The target is a bacterial 4-oxalocrotonate tautomerase-like domain-containing protein.

Target sequence: MPIVEVHLVEGAHTPTQLAGLLTGLSARYAEVLDSPLSRIRAYLTLHEPGHWSTGGEPGVPAPYFTAIVLAGRPAEQRHRLLAAFTDVVVDVLGVDREVVRGRIIQVDPDDWGIGGVPASAARRAEIAARES

Starting minibinder: NRREYLLRRLAEVARRMVRASRNIRKVWRKRRRARRAYRADPSEENRRQFELRTFLLRVARIGFIEFKQEYRRLRRLIAEAS

In silico complex, binder last:
């Protein structure tokens, strides 16, 4: 159940940039993970400029993303996700690559629900293949 | 005051317009590279990359136009506040 969230400063980017970011992130996520696009959720959290600081300076944009994947994916694949998400953020928002930060959060399949069923049960064969 | 806030906002949008204009060129070059790769090897992967870069260029161009519209809106508000 891949999820990606991007934290941005409100007012720094246009509606088309925000929509394009979500589309671009979703496309690269599906490609890198070899996952159906339908499994992917992408969303934004916009922060008031007075509630955001970069290097101690209020309201200075520096996109920060977090991504959630089930534990068991190879490190190489997770590293490609970091690069791919950063590429999309830079290409869409036009920010310097060096200001973008992001992390991958791995979730235990026992603690991830799919229709109320733990992923450890719902996706057992798929998860076992990733760990090999 | 309100006028000072609007002037600060206008300066910010102006800087974002310049950045957006430069970004169009960067994305255009990435799309050109993806198109060349697809023409040389028309694989499914290269087709997807070319289509993605085409979409991102459209996003970049529209984003610039949206900043320009915001710039014009702020100028009108500043004029009305004087």
């Amino acid at each position: 159940m891949p999820i990606v969230e991007v934290h941005l400063v409100e007012g720094a980017h246009t509606p088309t940039q925000l929509a394009g970011l979500l589309t671009g992130l979703s496309a690269r996520y599906a490609e890198v993970l070899d996952s159906p696009l339908s499994r992917i959720r992408a969303y934004l959290t916009l922060h008031e400029p007075g509630h955001w600081s970069t290097g101690g300076e209020p309201g200075v944009p520096a996109p920060y993303f977090t991504a959630i994947v089930l534990a068991g994916r190879p490190a190489e694949q997770r590293h490609r996700l970091l690069a791919a998400f950063t590429d999309v953020v830079v290409d869409v928002l036009g920010v310097d690559r060096e200001v973008v930060r992001g992390r991958i959060i791995q979730v235990d399949p026992d603690d991830w629900g799919i229709g109320g069923v733990p992923a450890s049960a719902a996706r057992r064969a798929e998860i076992a293949a990733r760990e090999s | 005051n309100r006028r000072e806030y609007l002037l600060r906002r206008l300066a910010e949008v102006a800087r974002r317009m310049v950045r957006a204009s430069r970004n169009i060129r960067k994305v255009w070059r990435k799309r050109r590279r993806a198109r060349r790769a697809y023409r040389a090897d028309p694989s499914e992967e290269n087709r997807r990359q070319f289509e993605l870069r085409t979409f991102l260029l459209r996003v970049a161009r529209i984003g610039f136009i949206e900043f320009k519209q915001e710039y014009r809106r702020l100028r009108r508000l500043i004029a009305e506040a004087s």

Every structure and every change in binding described here is a computer prediction, not a measurement.

## Round 1: N23I, E45K and G63L

Binder N23 hydrogen-bonds to the backbone of target D91 and touches G94, binder E45 sits near the like-charged target E31, and binder G63 grazes target T14 and Q17. What happens with N23I, E45K and G63L together?

Predicted affinity falls sharply, and the model finds no reliable placement for the binder. Isoleucine's side chain cannot hydrogen-bond, which may matter, but any of the three replacements could be responsible.

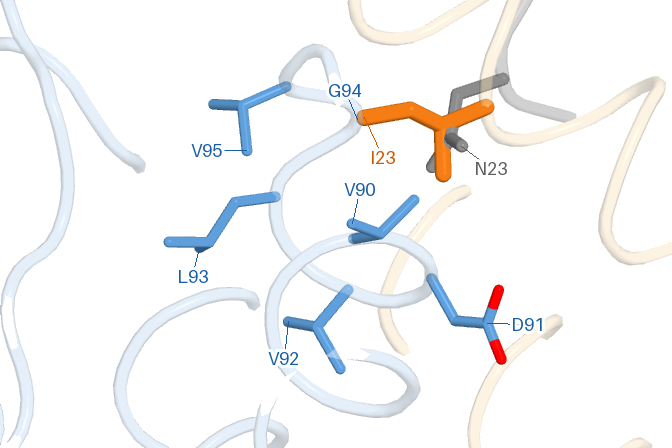
N23I overlaid on the earlier pose near target D91 and G94, with the old side chain gray, the new one orange and target residues blue. In every panel, a dashed line is a polar contact in that particular model; the text counts only contacts that most of the models share.

## Round 2: N23K

Can N23K alone offer target D91 a positive charge in place of that backbone hydrogen bond?

The variant is far less likely to bind, by the model, and again its position is uncertain. The site probably depends on the reach and geometry of asparagine's short amide.

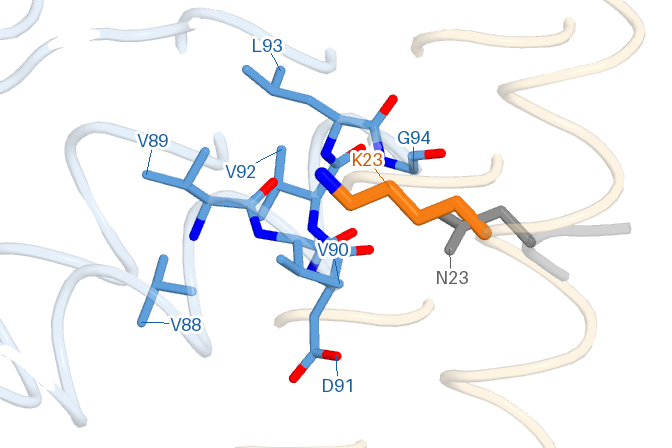
N23K overlaid on the earlier pose near target D91 and G94.

## Round 3: L52M and E66A

Binder L52 rests against target R28, while binder E66 hydrogen-bonds to target T14 and T16, including the T16 backbone. How do L52M and E66A fare?

They come out far behind in the prediction, with no dependable binding arrangement. Losing the glutamate's hydrogen bonds is a plausible cause, though neither replacement is tested alone.

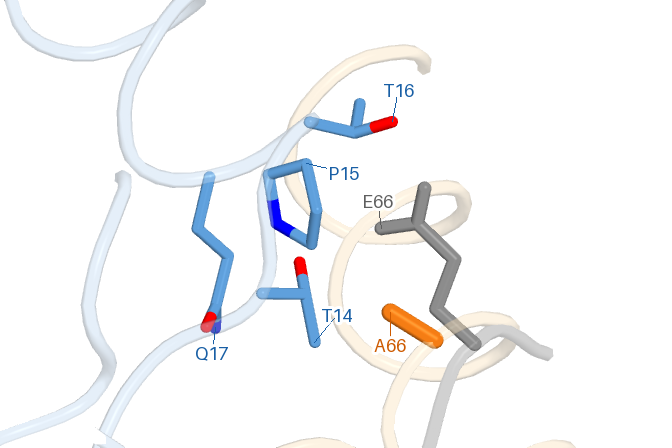
E66A overlaid on the earlier pose near target T14 and T16.

## Round 4: F55Y and I62E

Binder F55 lies over target G20 and T23, and binder I62 touches target T16. What comes of making both more polar, with F55Y and I62E?

Predicted binding is greatly reduced. Both residues keep their neighbors, but binder E66 loses its bond to the T16 backbone, and binder R16 shifts its backbone bond from target G11 to A12. Partly burying a hydroxyl or a charge may be costly here.

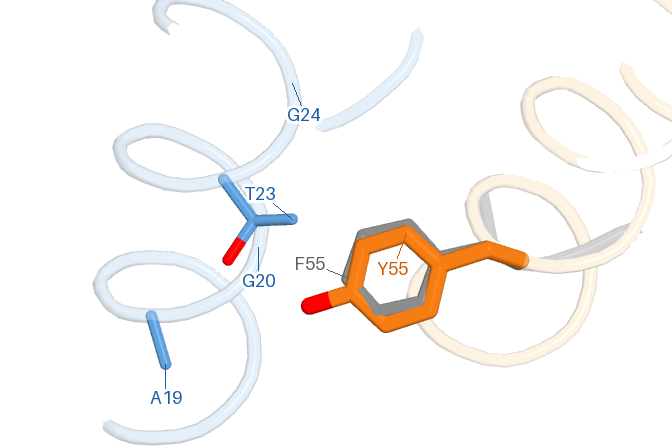
F55Y beside target G20 and T23.

## Round 5: L56Y

Binder L56 only just reaches target D91 and V92. What does the larger ring of L56Y do?

Predicted affinity rises, and this becomes the best design so far. Tyrosine sits against both residues, apparently filling space that leucine leaves open.

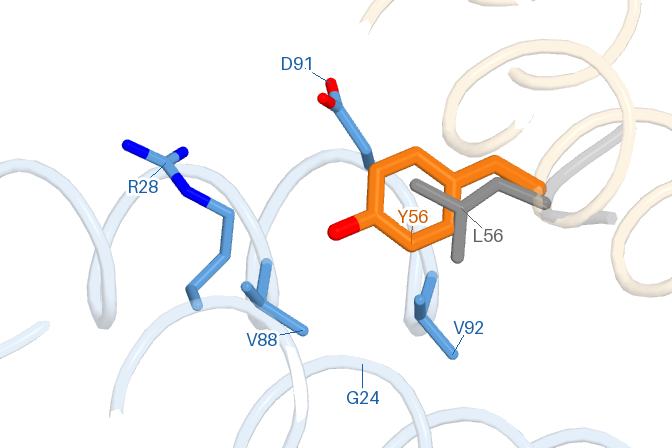
L56Y among target V88, D91 and V92.

## Round 6: N23S and F67L

Binder N23 still holds the backbone of target D91, and binder F67 leans on target T14 and Q17. Will the smaller side chains of N23S and F67L serve?

The result is expected to be a much weaker binder, and the model cannot place it with confidence. Serine may be too short for the backbone bond, although losing the phenyl ring could also contribute.

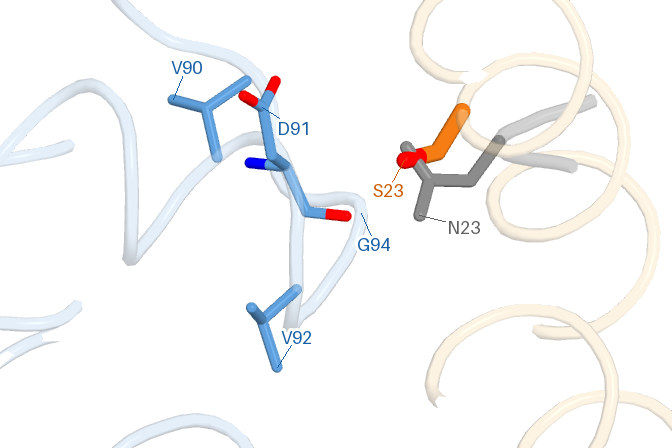
N23S overlaid on the earlier pose near target D91 and G94.

## Round 7: K30R and E45K

Binder K30 forms a salt bridge with target D91, while binder E45 now has no lasting contact. What follows from K30R and E45K?

The pair lands far behind the best design so far in the prediction. Arginine keeps the salt bridge and also presses against D91, and K45 finds no steady partner, so the contacts do not explain the drop.

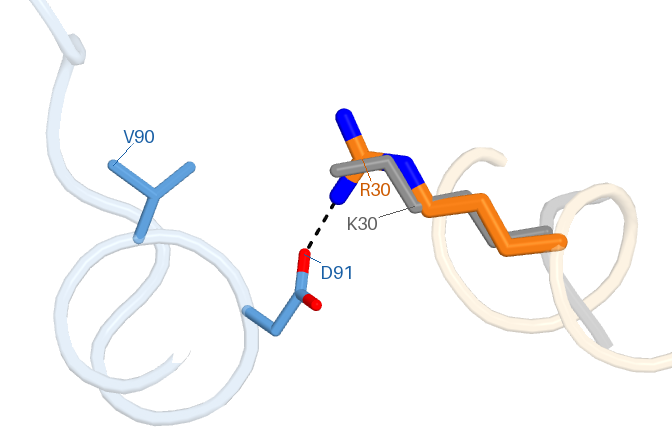
K30R beside target V90 and D91.

## Round 8: G63A

Binder G63 hardly reaches target T14 and Q17. Does the single methyl group of G63A matter?

Predicted binding is improved, and the replacement stays. Alanine touches target Q17, as binder V59 now does too. The methyl probably fills a small gap, and alanine also suits a helix better than glycine.

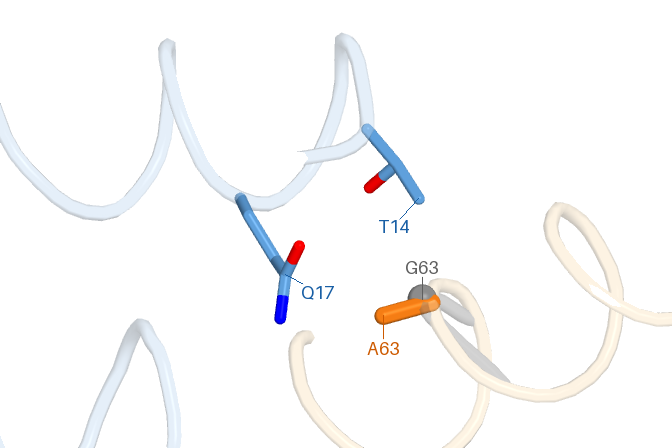
G63A beside target T14 and Q17.

## Round 9: L52F and L77Q

Binder L52 touches target R28, whereas binder L77 has no regular contact with the target. Where do L52F and L77Q leave the design?

It comes out ahead in the prediction, and both are carried forward. F52 spans target R28 and E31, binder R53 gains a salt bridge with target D87, and Q77 stays off the interface. The broader ring is a likely contributor, but its effect is not isolated.

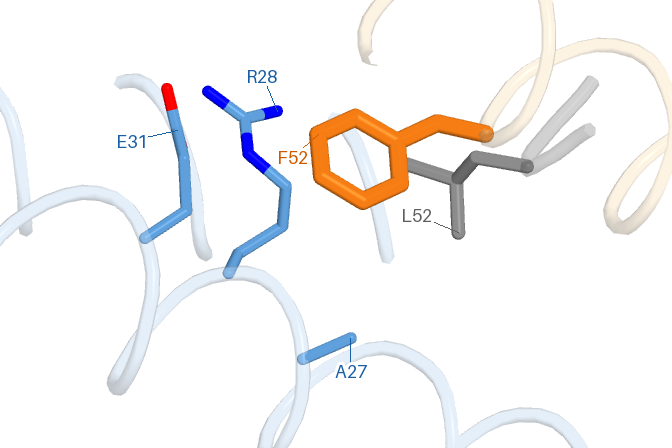
L52F beside target R28 and E31.

## Round 10: I62M and F67W

Binder I62 meets target T16, and binder F67 meets target T14 and Q17. What changes with I62M and F67W?

Predicted binding is about the same, so neither is kept. Methionine still touches T16, while tryptophan covers target A12, H13 and T14 but leaves Q17, perhaps an even trade.

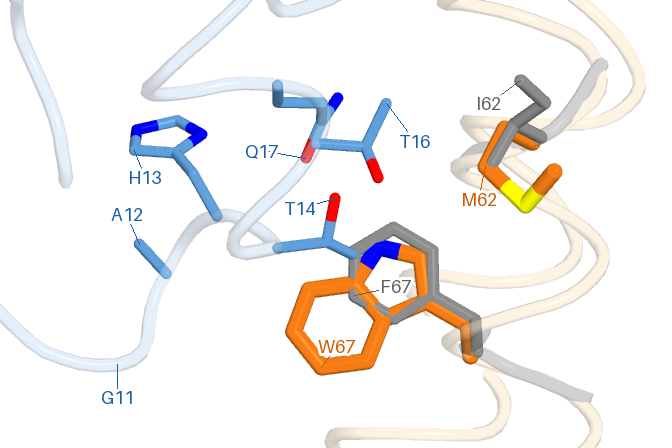
F67W and I62M near target A12, H13, T14 and T16.

## Round 11: F67W

What about F67W by itself, replacing the ring on target T14 and Q17?

Again predicted affinity hardly moves, and the best design so far stands. Tryptophan covers the same loop, while binder R16 loses its bond to the backbone of target G11, possibly offsetting any gain.

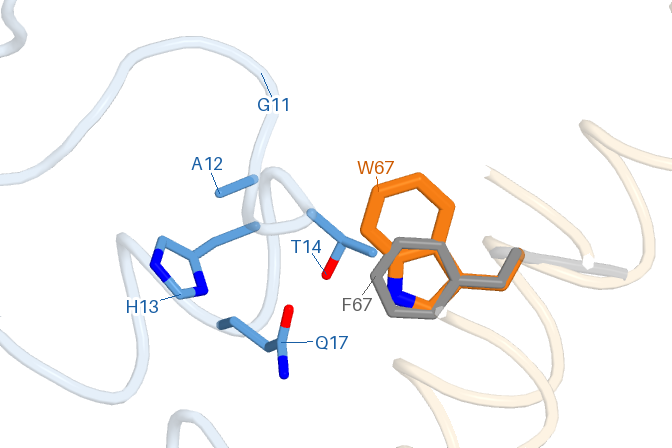
F67W beside target A12, H13 and T14.

## Round 12: R16N, R19Q and F67W

Binder R16 bonds to the target G11 backbone and touches A12, binder R19 forms a salt bridge with target D96, and F67 still meets target T14 and Q17. How does F67W do alongside R16N and R19Q?

This variant is more likely to bind, by the model, and all three are kept. N16 largely withdraws, and binder R9 bonds to the G11 backbone instead. Q19 hydrogen-bonds to the target G94 backbone, and E66 gains a bond to the T16 backbone. Perhaps the shorter N16 leaves room for W67 along target A12 to T14, though no single replacement can be credited.

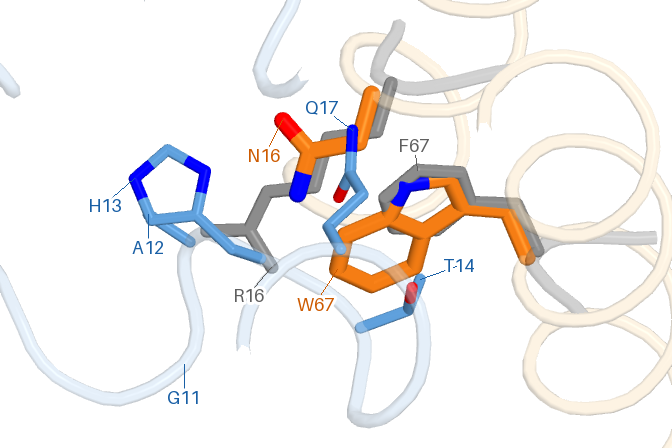
F67W and R16N near target G11, A12, H13 and T14.

## Round 13: N23M

Could N23M substitute a flexible, nonpolar chain for the amide bonded to the backbone of target D91?

Predicted affinity falls. Methionine touches target D91 and G94 without the hydrogen bond. Binder R48 gains a salt bridge with target E31, but binder Q19 and V27 loosen from G94 and D91, respectively. Packing seems a poor substitute for asparagine's bond.

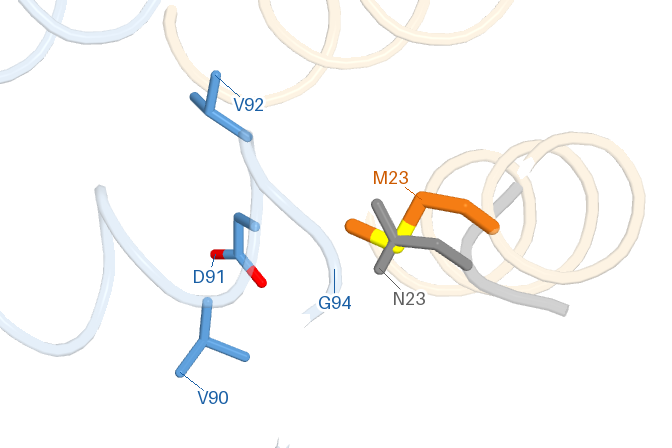
N23M beside target D91 and G94.

## Round 14: Q19R

Binder Q19 touches target G94 and bonds to its backbone. What if Q19R restores the original arginine?

Predicted binding is essentially unchanged, and glutamine stays. Arginine touches G94 without the hydrogen bond, suggesting that this bond contributes little to the gain in round 12.

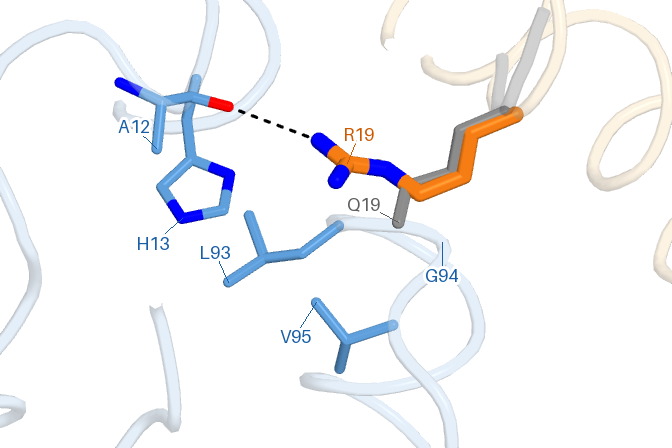
Q19R near target G94 and V95.

## Round 15: E45R and F52Y

Binder E45 again lies near the like-charged target E31, and binder F52 covers target R28 and E31. What do E45R and F52Y bring?

The prediction puts them level with the best design so far, which is retained. R45 has no steady partner, and tyrosine adds a hydrogen bond to E31. Such polar changes may count for little where water competes for the same groups.

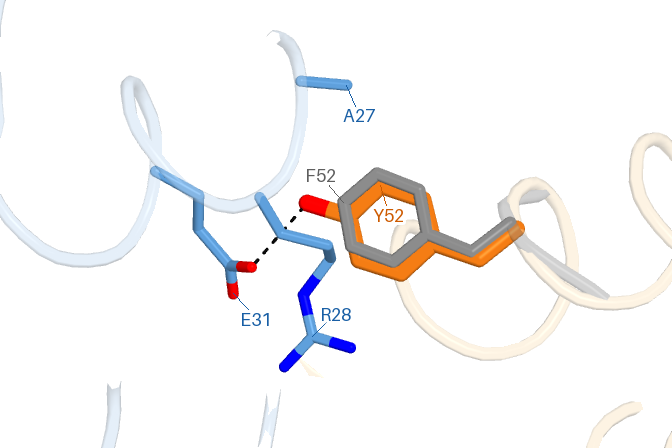
F52Y beside target R28 and E31.

## Round 16: V59K

Binder V59 nestles against target T16 and Q17. How does the long, charged side chain of V59K fit?

The model expects a weaker binder. Lysine touches target T16 and G20 but gives up Q17 and forms no salt bridge, so its charge may be partly buried without compensation.

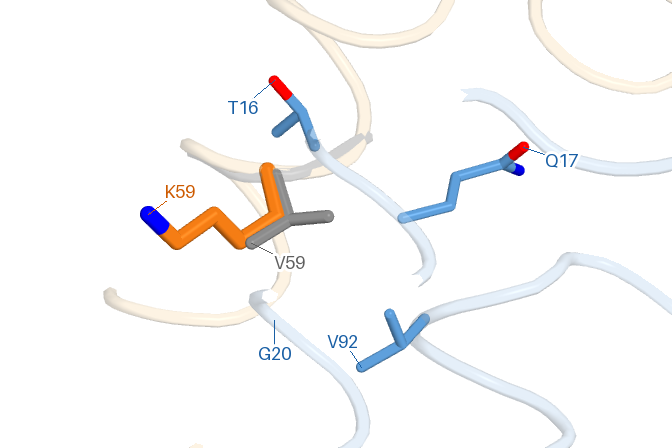
V59K near target T16, Q17 and G20.

## Round 17: E4A and Q19R

Binder E4 has no persistent target contact, and Q19 bonds to the backbone of target G94. Does Q19R behave differently when paired with E4A?

Predicted affinity holds roughly steady, and neither is adopted. A4 stays off the interface and R19 again simply touches G94, so both positions appear tolerant of these replacements.

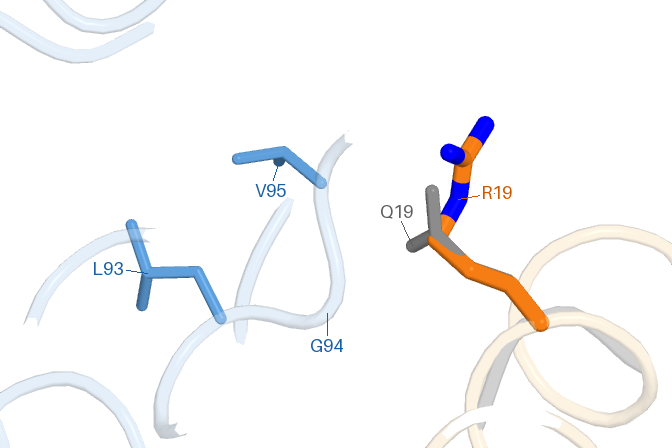
Q19R near target L93, G94 and V95.

## What the predictions favor

The best design overall comes from round 12. It carries R16N, R19Q, L52F, L56Y, G63A, F67W and L77Q, and is expected to be a much stronger binder than the starting design.

Final sequence: NRREYLLRRLAEVARNMVQASRNIRKVWRKRRRARRAYRADPSEENRRQFEFRTFYLRVARIAFIEWKQEYRRLRRQIAEAS

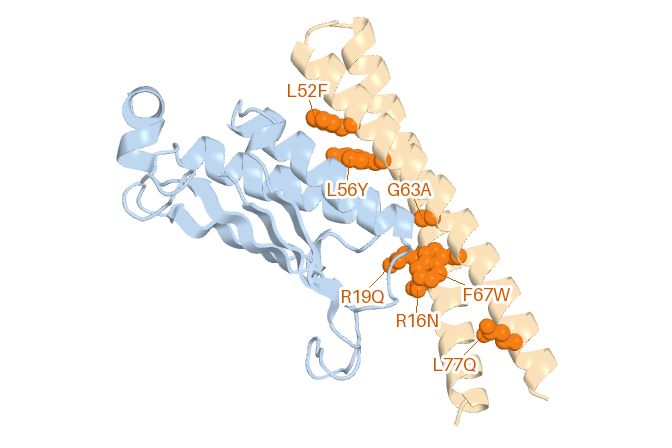
The final complex, with the target pale blue, the binder pale orange and side chains that differ from the start as orange spheres.

The predictions favor a polar anchor at each end of the site. Binder N23 holds the backbone of target D91, with binder K30 and R53 forming salt bridges to its side chain, and all four variants lacking N23 fall behind. Binder E66 holds target T14 and T16, though its importance is less firmly established.

Between them, the model prefers close-fitting, uncharged side chains on the binder: an aromatic ring at 52 over target R28 and E31, phenylalanine at 55 over G20 and T23, tyrosine at 56 against V88, D91 and V92, and valine at 59 and alanine at 63 against Q17. Position 62 accepts isoleucine or methionine, and tryptophan at 67 comes out ahead only together with the replacements at 16 and 19.

To preserve predicted binding, avoid replacing N23, putting lysine at 59, or using the pairs L52M with E66A, F55Y with I62E, and K30R with E45K. Close packing around intact anchors appears to serve this target better than added charge.